This site on a DUF58 domain-containing protein from Gemmatimonadota posed a problem of mixed chemistry. Its leucines and aromatic rings lay among charged side chains and loop backbone, so a binder had to cover greasy surface without stranding polar groups away from water.

Target sequence: MQRNLTQRHRDTEGDFLPPRLLERLGGLEVVARTVVRGFLAGTHRSARRGAGEDFAKHRDYQQGDDTRYLDWKLFARTDRLHVREFEEHSNLAAYLVVDASLSMEFADGDDPGKLRYASFVAAALAHLMLGAGDAVGLAAFGAEPRLLLPPRARRGQLHELLLQLERMRPAGVGCAADALDRVGASLPRGGRVVLISDLLEEDGGDALVAAAGRLRSRGDEVIVMRVLTPAEAGERASGPGLFFDPERPSREVAAAPADDAGYAGRVAAYYQGIADRLRERGVEYVPLTTAEPVESALAAWVARRRG

Starting minibinder: SYFKDRFSHILRFLYIVAKYFKKQGLFDNDDVRSIFGNFASLLYRASKKHGASEEIYQELLSAVKEKEAELLAL

Backbone model:
């Protein structure tokens, strides 16, 4: 069988644990290790393709039986040889900004809720960035923005980040713009800001776009990772029954993939409008759903650093 | 309750999206009435199917009408 880079990438994504199974791992420390190790192993398999080696055994072994029992020595030994080639020397300060407003409590089916999924993303990114030598802080917003941890690169930082993420509870109707401004006032110029949010903004995102633009114009890298459930995005044909067409039987029609009076199109247009305005200001927009692998967020982060 | 919380979330989601289109001039008041009327009909049928109390149904219906009125006034 002949694989190209696109086909190998899809095969690697197919081997990542779906988020509903990450939920069963119990804690963010295990989740972060599992996601990062799987992501890095996929990168290493790509790099070894030119040598003609068979990677199939390593894929099954790394993702199947060992996710619960991977220890630090196995990870450190395997990762040390290849992470050095991947790692860039960077002493950049970064903030992870997590939306903890009430809308983030929403969950669809067996997938994690939006806040829990955002915590998986934040935990994995923190693990990867701290492993690369970056200083990483944490901010959250619910009823009001809070700077939970200043950016630091020291060993205990990941543990403190994960504790704060585990303690987050959805509350209030937040304002992402206020959180970004608060982080900007604390972050040295030329830093990184990763916002993880459903972007459900009462003003259609105007204040958010302006605040992200202010960070961008002073030289910060800004990435907005938008999190929705498949039901909210209109991507799940058999989603919640509350999206039934009134003129059709509630059980079967509501589960059909038919256009629900343009619902999915309206949602897509709302977010596309925010995405376009963000991109016009040099802000990266990464759409995520709670059903897709967390590694997609890591891939987006790595792709940005290559540019 | 789970029914109330889930329905309130979807209502807020629809309100924010509809408000955006109204401000962009892509919805008129007939579009607003149609969307929120359809949602009120869905709320009624879902409350009957899932056995929601009359109190919860009326509370949610009142919220739907309130959000509709806010957009009609824009």

Every effect on binding described here came from computation rather than experiment, as did every structure. Each mutant was built on and compared with the template, the best design up to that point. The binder had 74 residues, so all higher residue numbers belong to the target.

The first mutant combined His9Glu and Arg12Pro in the binder's first helix. His9 had rested against Ser103 and Phe106 and hydrogen-bonded to Glu232, while Arg12 had formed a salt bridge with Glu202. In short, predicted binding was worse. The mutant could not be placed reliably on the target. Proline may have disrupted the helix, and glutamate may have repelled Glu232.

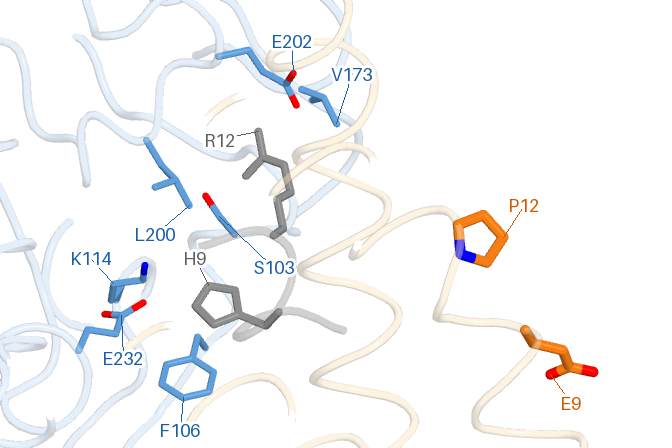
His9Glu and Arg12Pro are overlaid on the template's pose near Phe106, Glu202 and Glu232, with old side chains gray, new ones orange and target residues blue. Throughout, dashed lines are the polar contacts of just the one model drawn; the text follows the consensus of the predictions, so the two can differ.

Phe21Asn replaced a first-helix ring that had leaned on Arg266 and Ala269. Carrying this change, the binder was predicted to bind far better, and it became the template. Asn21 stayed against Arg266 and hydrogen-bonded to its backbone, while the binder shifted and Val17 traded Tyr270 for Val267. A small amide probably suited this spot because it could satisfy a backbone group, as phenylalanine's ring could not.

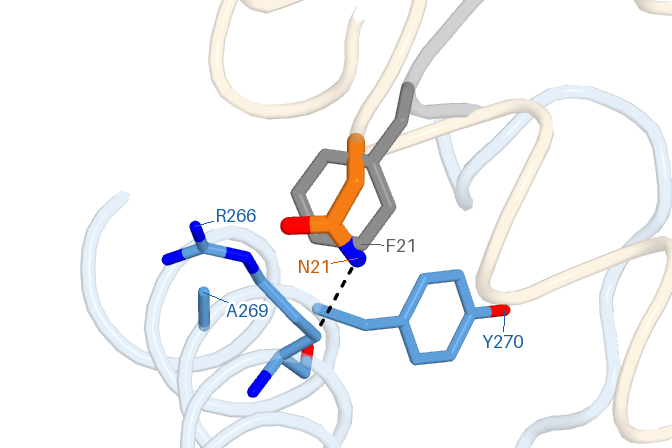
Phe21Asn is shown beside the target's Arg266, Ala269 and Tyr270.

His9Tyr enlarged the residue that touched Ser103, Phe106 and Glu232. The outcome was a predicted loss of binding. Tyrosine kept those partners, reached Leu200 and hydrogen-bonded to Lys114, but Arg6 lost its bond to the Ala107 backbone and Leu14 left Tyr263. The larger ring may have gained its contacts at the expense of the rest of the helix.

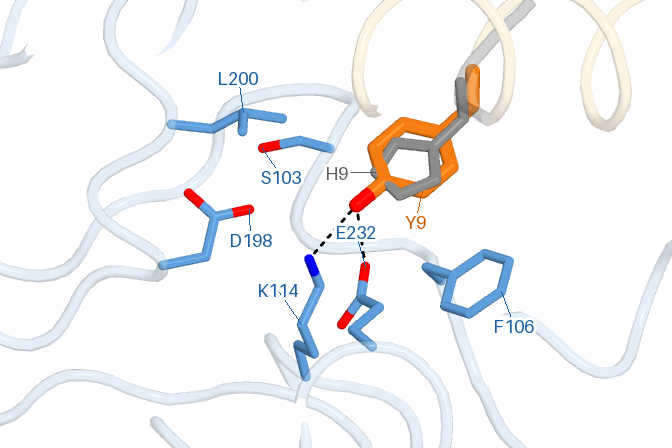
His9Tyr is shown among the target's Phe106, Lys114, Leu200 and Glu232.

Arg6Leu and Leu14Tyr came together in the first helix. Arg6 had lain against Phe106 and bonded to the Ala107 backbone, and Leu14 had touched Tyr263. With both in place, modelled binding was far worse than the template's. The pose moved, with Leu6 keeping only Phe106 and Tyr14 meeting Pro257 and Tyr263. Either the missing hydrogen bond or the added bulk could have been responsible.

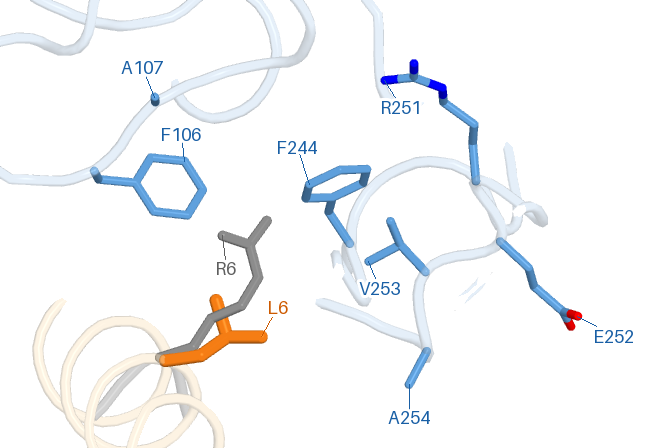
Arg6Leu is shown near the target's Phe106 and Ala107.

Arg12Lys exchanged one positive residue for another where arginine had held both Glu202 and the Leu200 backbone. The verdict was much weaker predicted binding. Lysine only grazed Val173 and Glu202, and new contacts at Tyr2, Phe7 and Leu42 did not compensate. Arginine's reach and branched hydrogen-bonding tip apparently mattered beyond its charge.

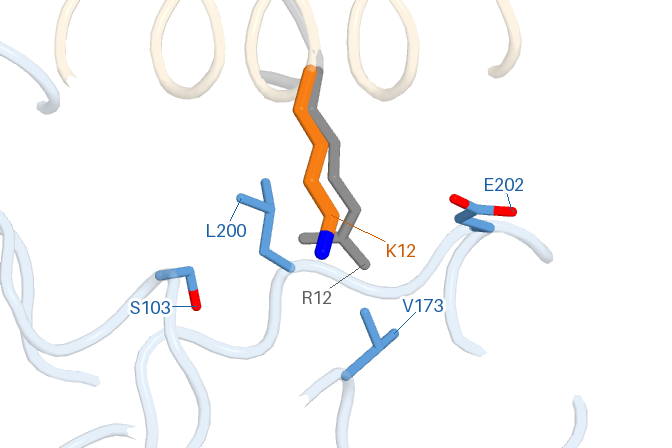
Arg12Lys is shown with the target's Val173, Leu200 and Glu202.

Arg12Pro was next paired with Ile16Met, one helical turn along, where isoleucine had nestled against Leu200, Glu201, Glu202 and Tyr270. Carrying both, the binder was expected to bind far worse than the template. Again no dependable pose emerged. Proline, common to both unplaced mutants, was the likelier cause, though methionine's effect was never isolated.

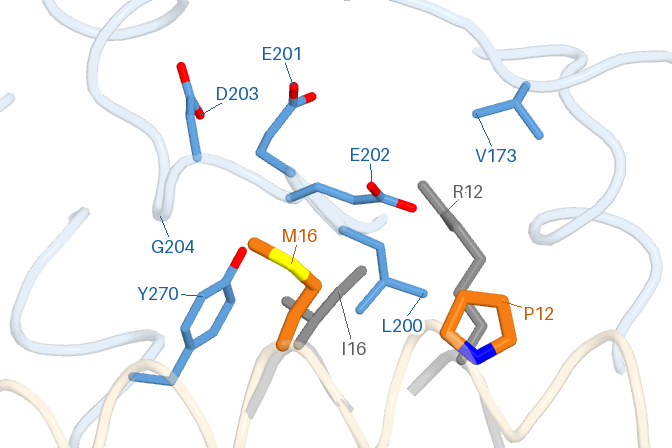
Arg12Pro and Ile16Met are overlaid on the template's pose near Leu200, Glu202 and Tyr270.

Asp5Arg reversed the charge of a first-helix residue with no lasting target contact. The result was a computed gain in binding, and this mutant became the template. Arg5 formed a salt bridge with Glu105, Phe3 and Phe7 met Phe243, and Val17 regained Tyr270. The change plausibly turned repulsion near an acidic side chain into attraction.

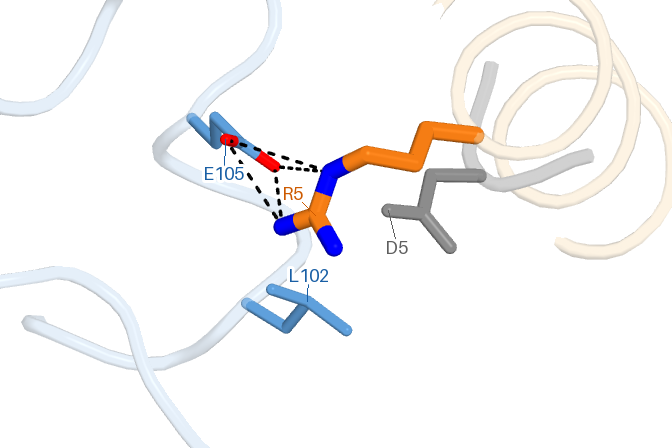
Asp5Arg is shown beside the target's Leu102 and Glu105.

Leu14Asn put a polar residue where leucine had rested on Tyr263. With it in place, the target was predicted to be engaged better, and the change was kept. Asn14 merely brushed Tyr263 and Arg266, and His50 lost Phe243, so the contacts did not explain the gain.

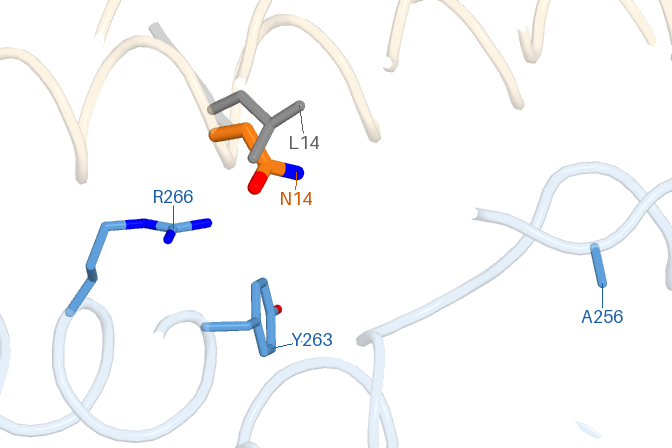
Leu14Asn is shown near the target's Ala256, Tyr263 and Arg266.

Ala46Glu added a charge in the second helix, where alanine had touched Leu242. Predicted binding was about the same, and the template stood. Glutamate gave up Leu242 and skimmed Val253 and Ala254, while Arg6 picked up Phe244. The charge may have remained exposed to water, costing little.

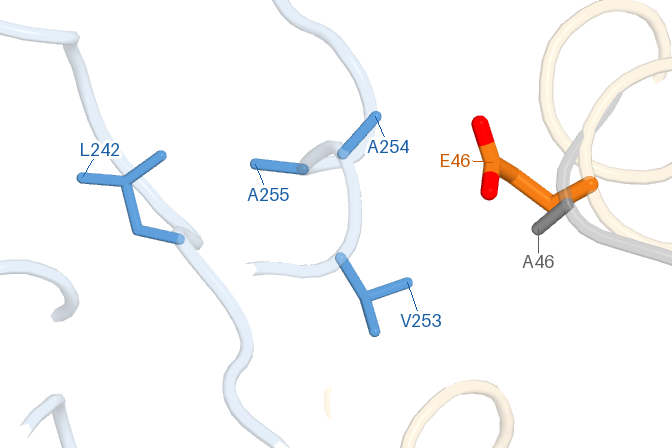
Ala46Glu is shown with the target's Leu242, Val253 and Ala254.

Phe13Lys replaced a first-helix ring surrounded by Leu200, Glu232, Tyr263, Val267 and Tyr271. Carrying lysine, the binder was modelled as binding far worse. Lys13 kept Leu200 and formed a salt bridge with Glu232, but it lost the valine and both tyrosines, and Arg6 lost its bonds to the Ala107 and Gly241 backbones. An ion pair seemed a poor substitute for filling a largely hydrophobic pocket.

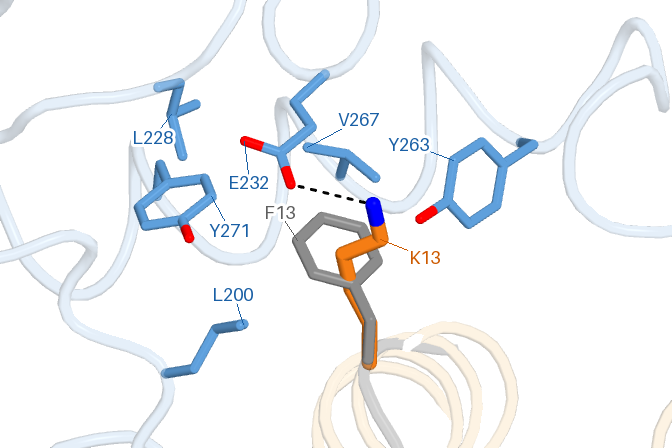
Phe13Lys is shown among the target's Leu200, Glu232, Val267 and Tyr271.

Ser34Glu altered a second-helix residue with no regular partner on the target. The outcome was no real change in predicted binding, and the mutant was set aside. Although Phe39 gained Pro257, Glu34 found no partner either, presumably because it faced solvent.

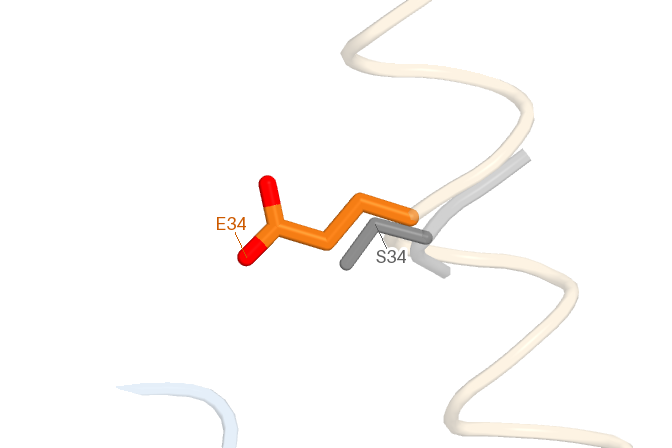
Ser34Glu is shown with no target residue close enough to draw.

Phe13Ile revisited the ring in the Leu200 pocket, together with Lys49Asn at a second-helix position lacking stable contact. With these in place, the target was predicted to be held less well. Ile13 reached only Leu200 and Glu232, Asn49 touched Ala254, and Asn21 lost its backbone bond to Arg266. As with lysine, an underfilled pocket was a reasonable explanation, though Lys49Asn may have contributed.

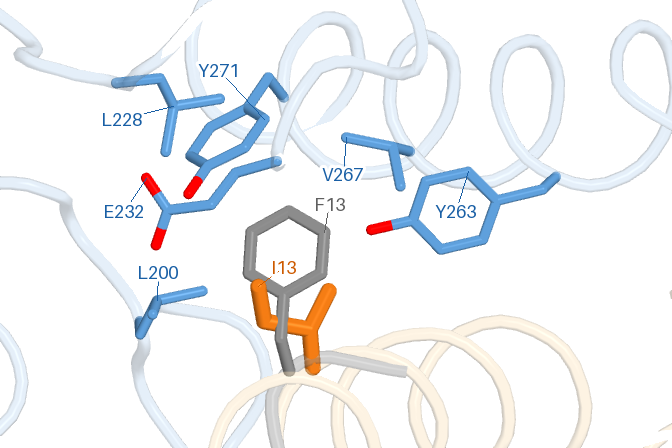
Phe13Ile is shown among the target's Leu200, Tyr263, Val267 and Tyr271.

Ile16Arg introduced a charge where isoleucine had fitted between Tyr270 and the loop from Leu200 to Glu202. Put briefly, predicted binding fell sharply. Arg16 bonded to the Leu200 backbone and paired with Glu202 but left Tyr270, while Arg12 and Lys19 both lost their holds on Glu202. The new arginine probably competed with its neighbours while sacrificing hydrophobic packing.

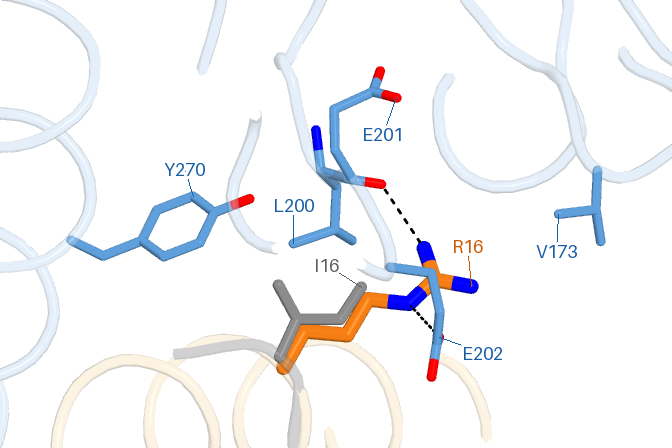
Ile16Arg is shown beside the target's Leu200, Glu202 and Tyr270.

Phe27Ile and Phe39Leu replaced a loop ring that had lain on Arg266 and a second-helix ring with no persistent target contact. Carrying both, the binder was computed to bind better, and it became the template. Ile27 still touched Arg266, Leu39 stayed off the target, and Asn38 gained Ala258. Smaller side chains may have let the second helix settle differently, but neither change could be credited alone.

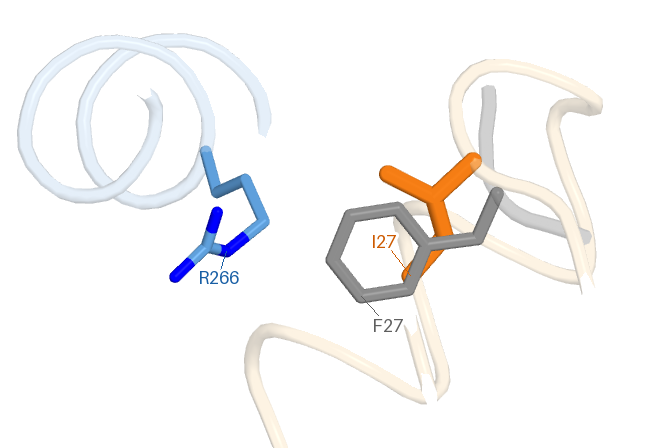
Phe27Ile is shown next to the target's Arg266.

Phe7Val and Lys19Ala shortened first-helix residues that had touched Leu242 and bonded to the Glu202 backbone, respectively. The result was essentially unchanged predicted binding, so the template was retained. Val7 still reached Leu242, Ala19 had no partner, and Arg6 lost a salt bridge with Asp108. Those polar contacts were perhaps dispensable, unless the two changes offset each other.

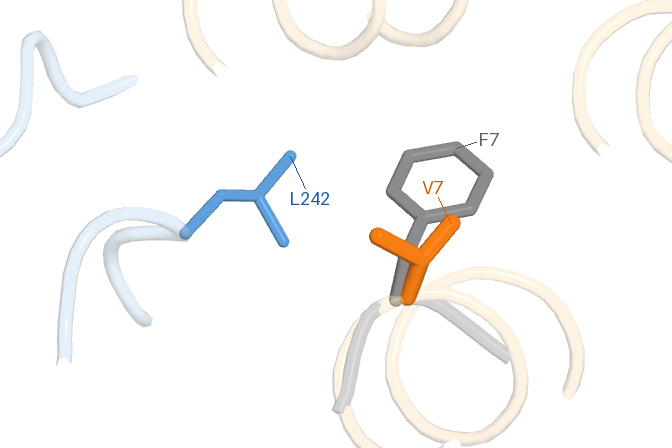
Phe7Val is shown next to the target's Leu242.

The best design overall carried Asp5Arg, Leu14Asn, Phe21Asn, Phe27Ile and Phe39Leu. It was predicted to bind far better than the starting binder, with a confidently modelled interface.

Final sequence: SYFKRRFSHILRFNYIVAKYNKKQGLIDNDDVRSIFGNLASLLYRASKKHGASEEIYQELLSAVKEKEAELLAL

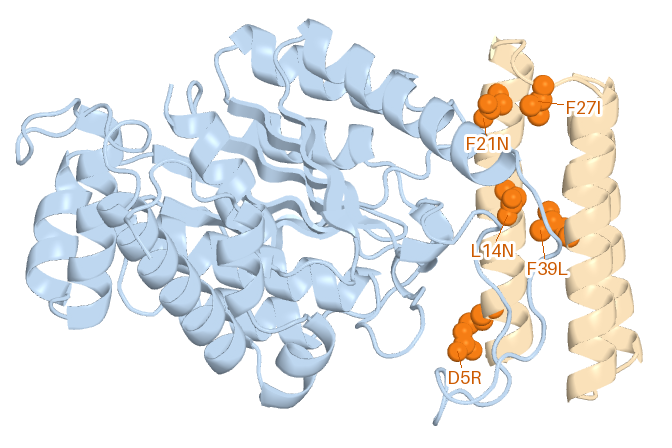
The final complex is shown with the target pale blue, the binder pale orange and side chains that differ from the start as orange spheres.

Taken together, the predictions favored an interface carried mainly by the binder's first helix. At its centre they preferred an aromatic ring at position 13, against Leu200, Val267 and Tyr271, and a hydrophobic isoleucine at 16, against Tyr270. Around these they favored arginine at 5 for Glu105, arginine at 12 for Glu202, histidine over tyrosine at 9, and small amides at 14 and 21, the latter bonding to the Arg266 backbone. Support for arginine at 6 and aliphatic residues at 27 and 39 came only from paired changes.

The predictions disfavored lysine at 12, positive charge at 13 or 16, and both mutants with proline in the first helix. A new salt bridge accompanied better predicted binding at a previously unengaged position, and much worse predicted binding where it displaced hydrophobic packing.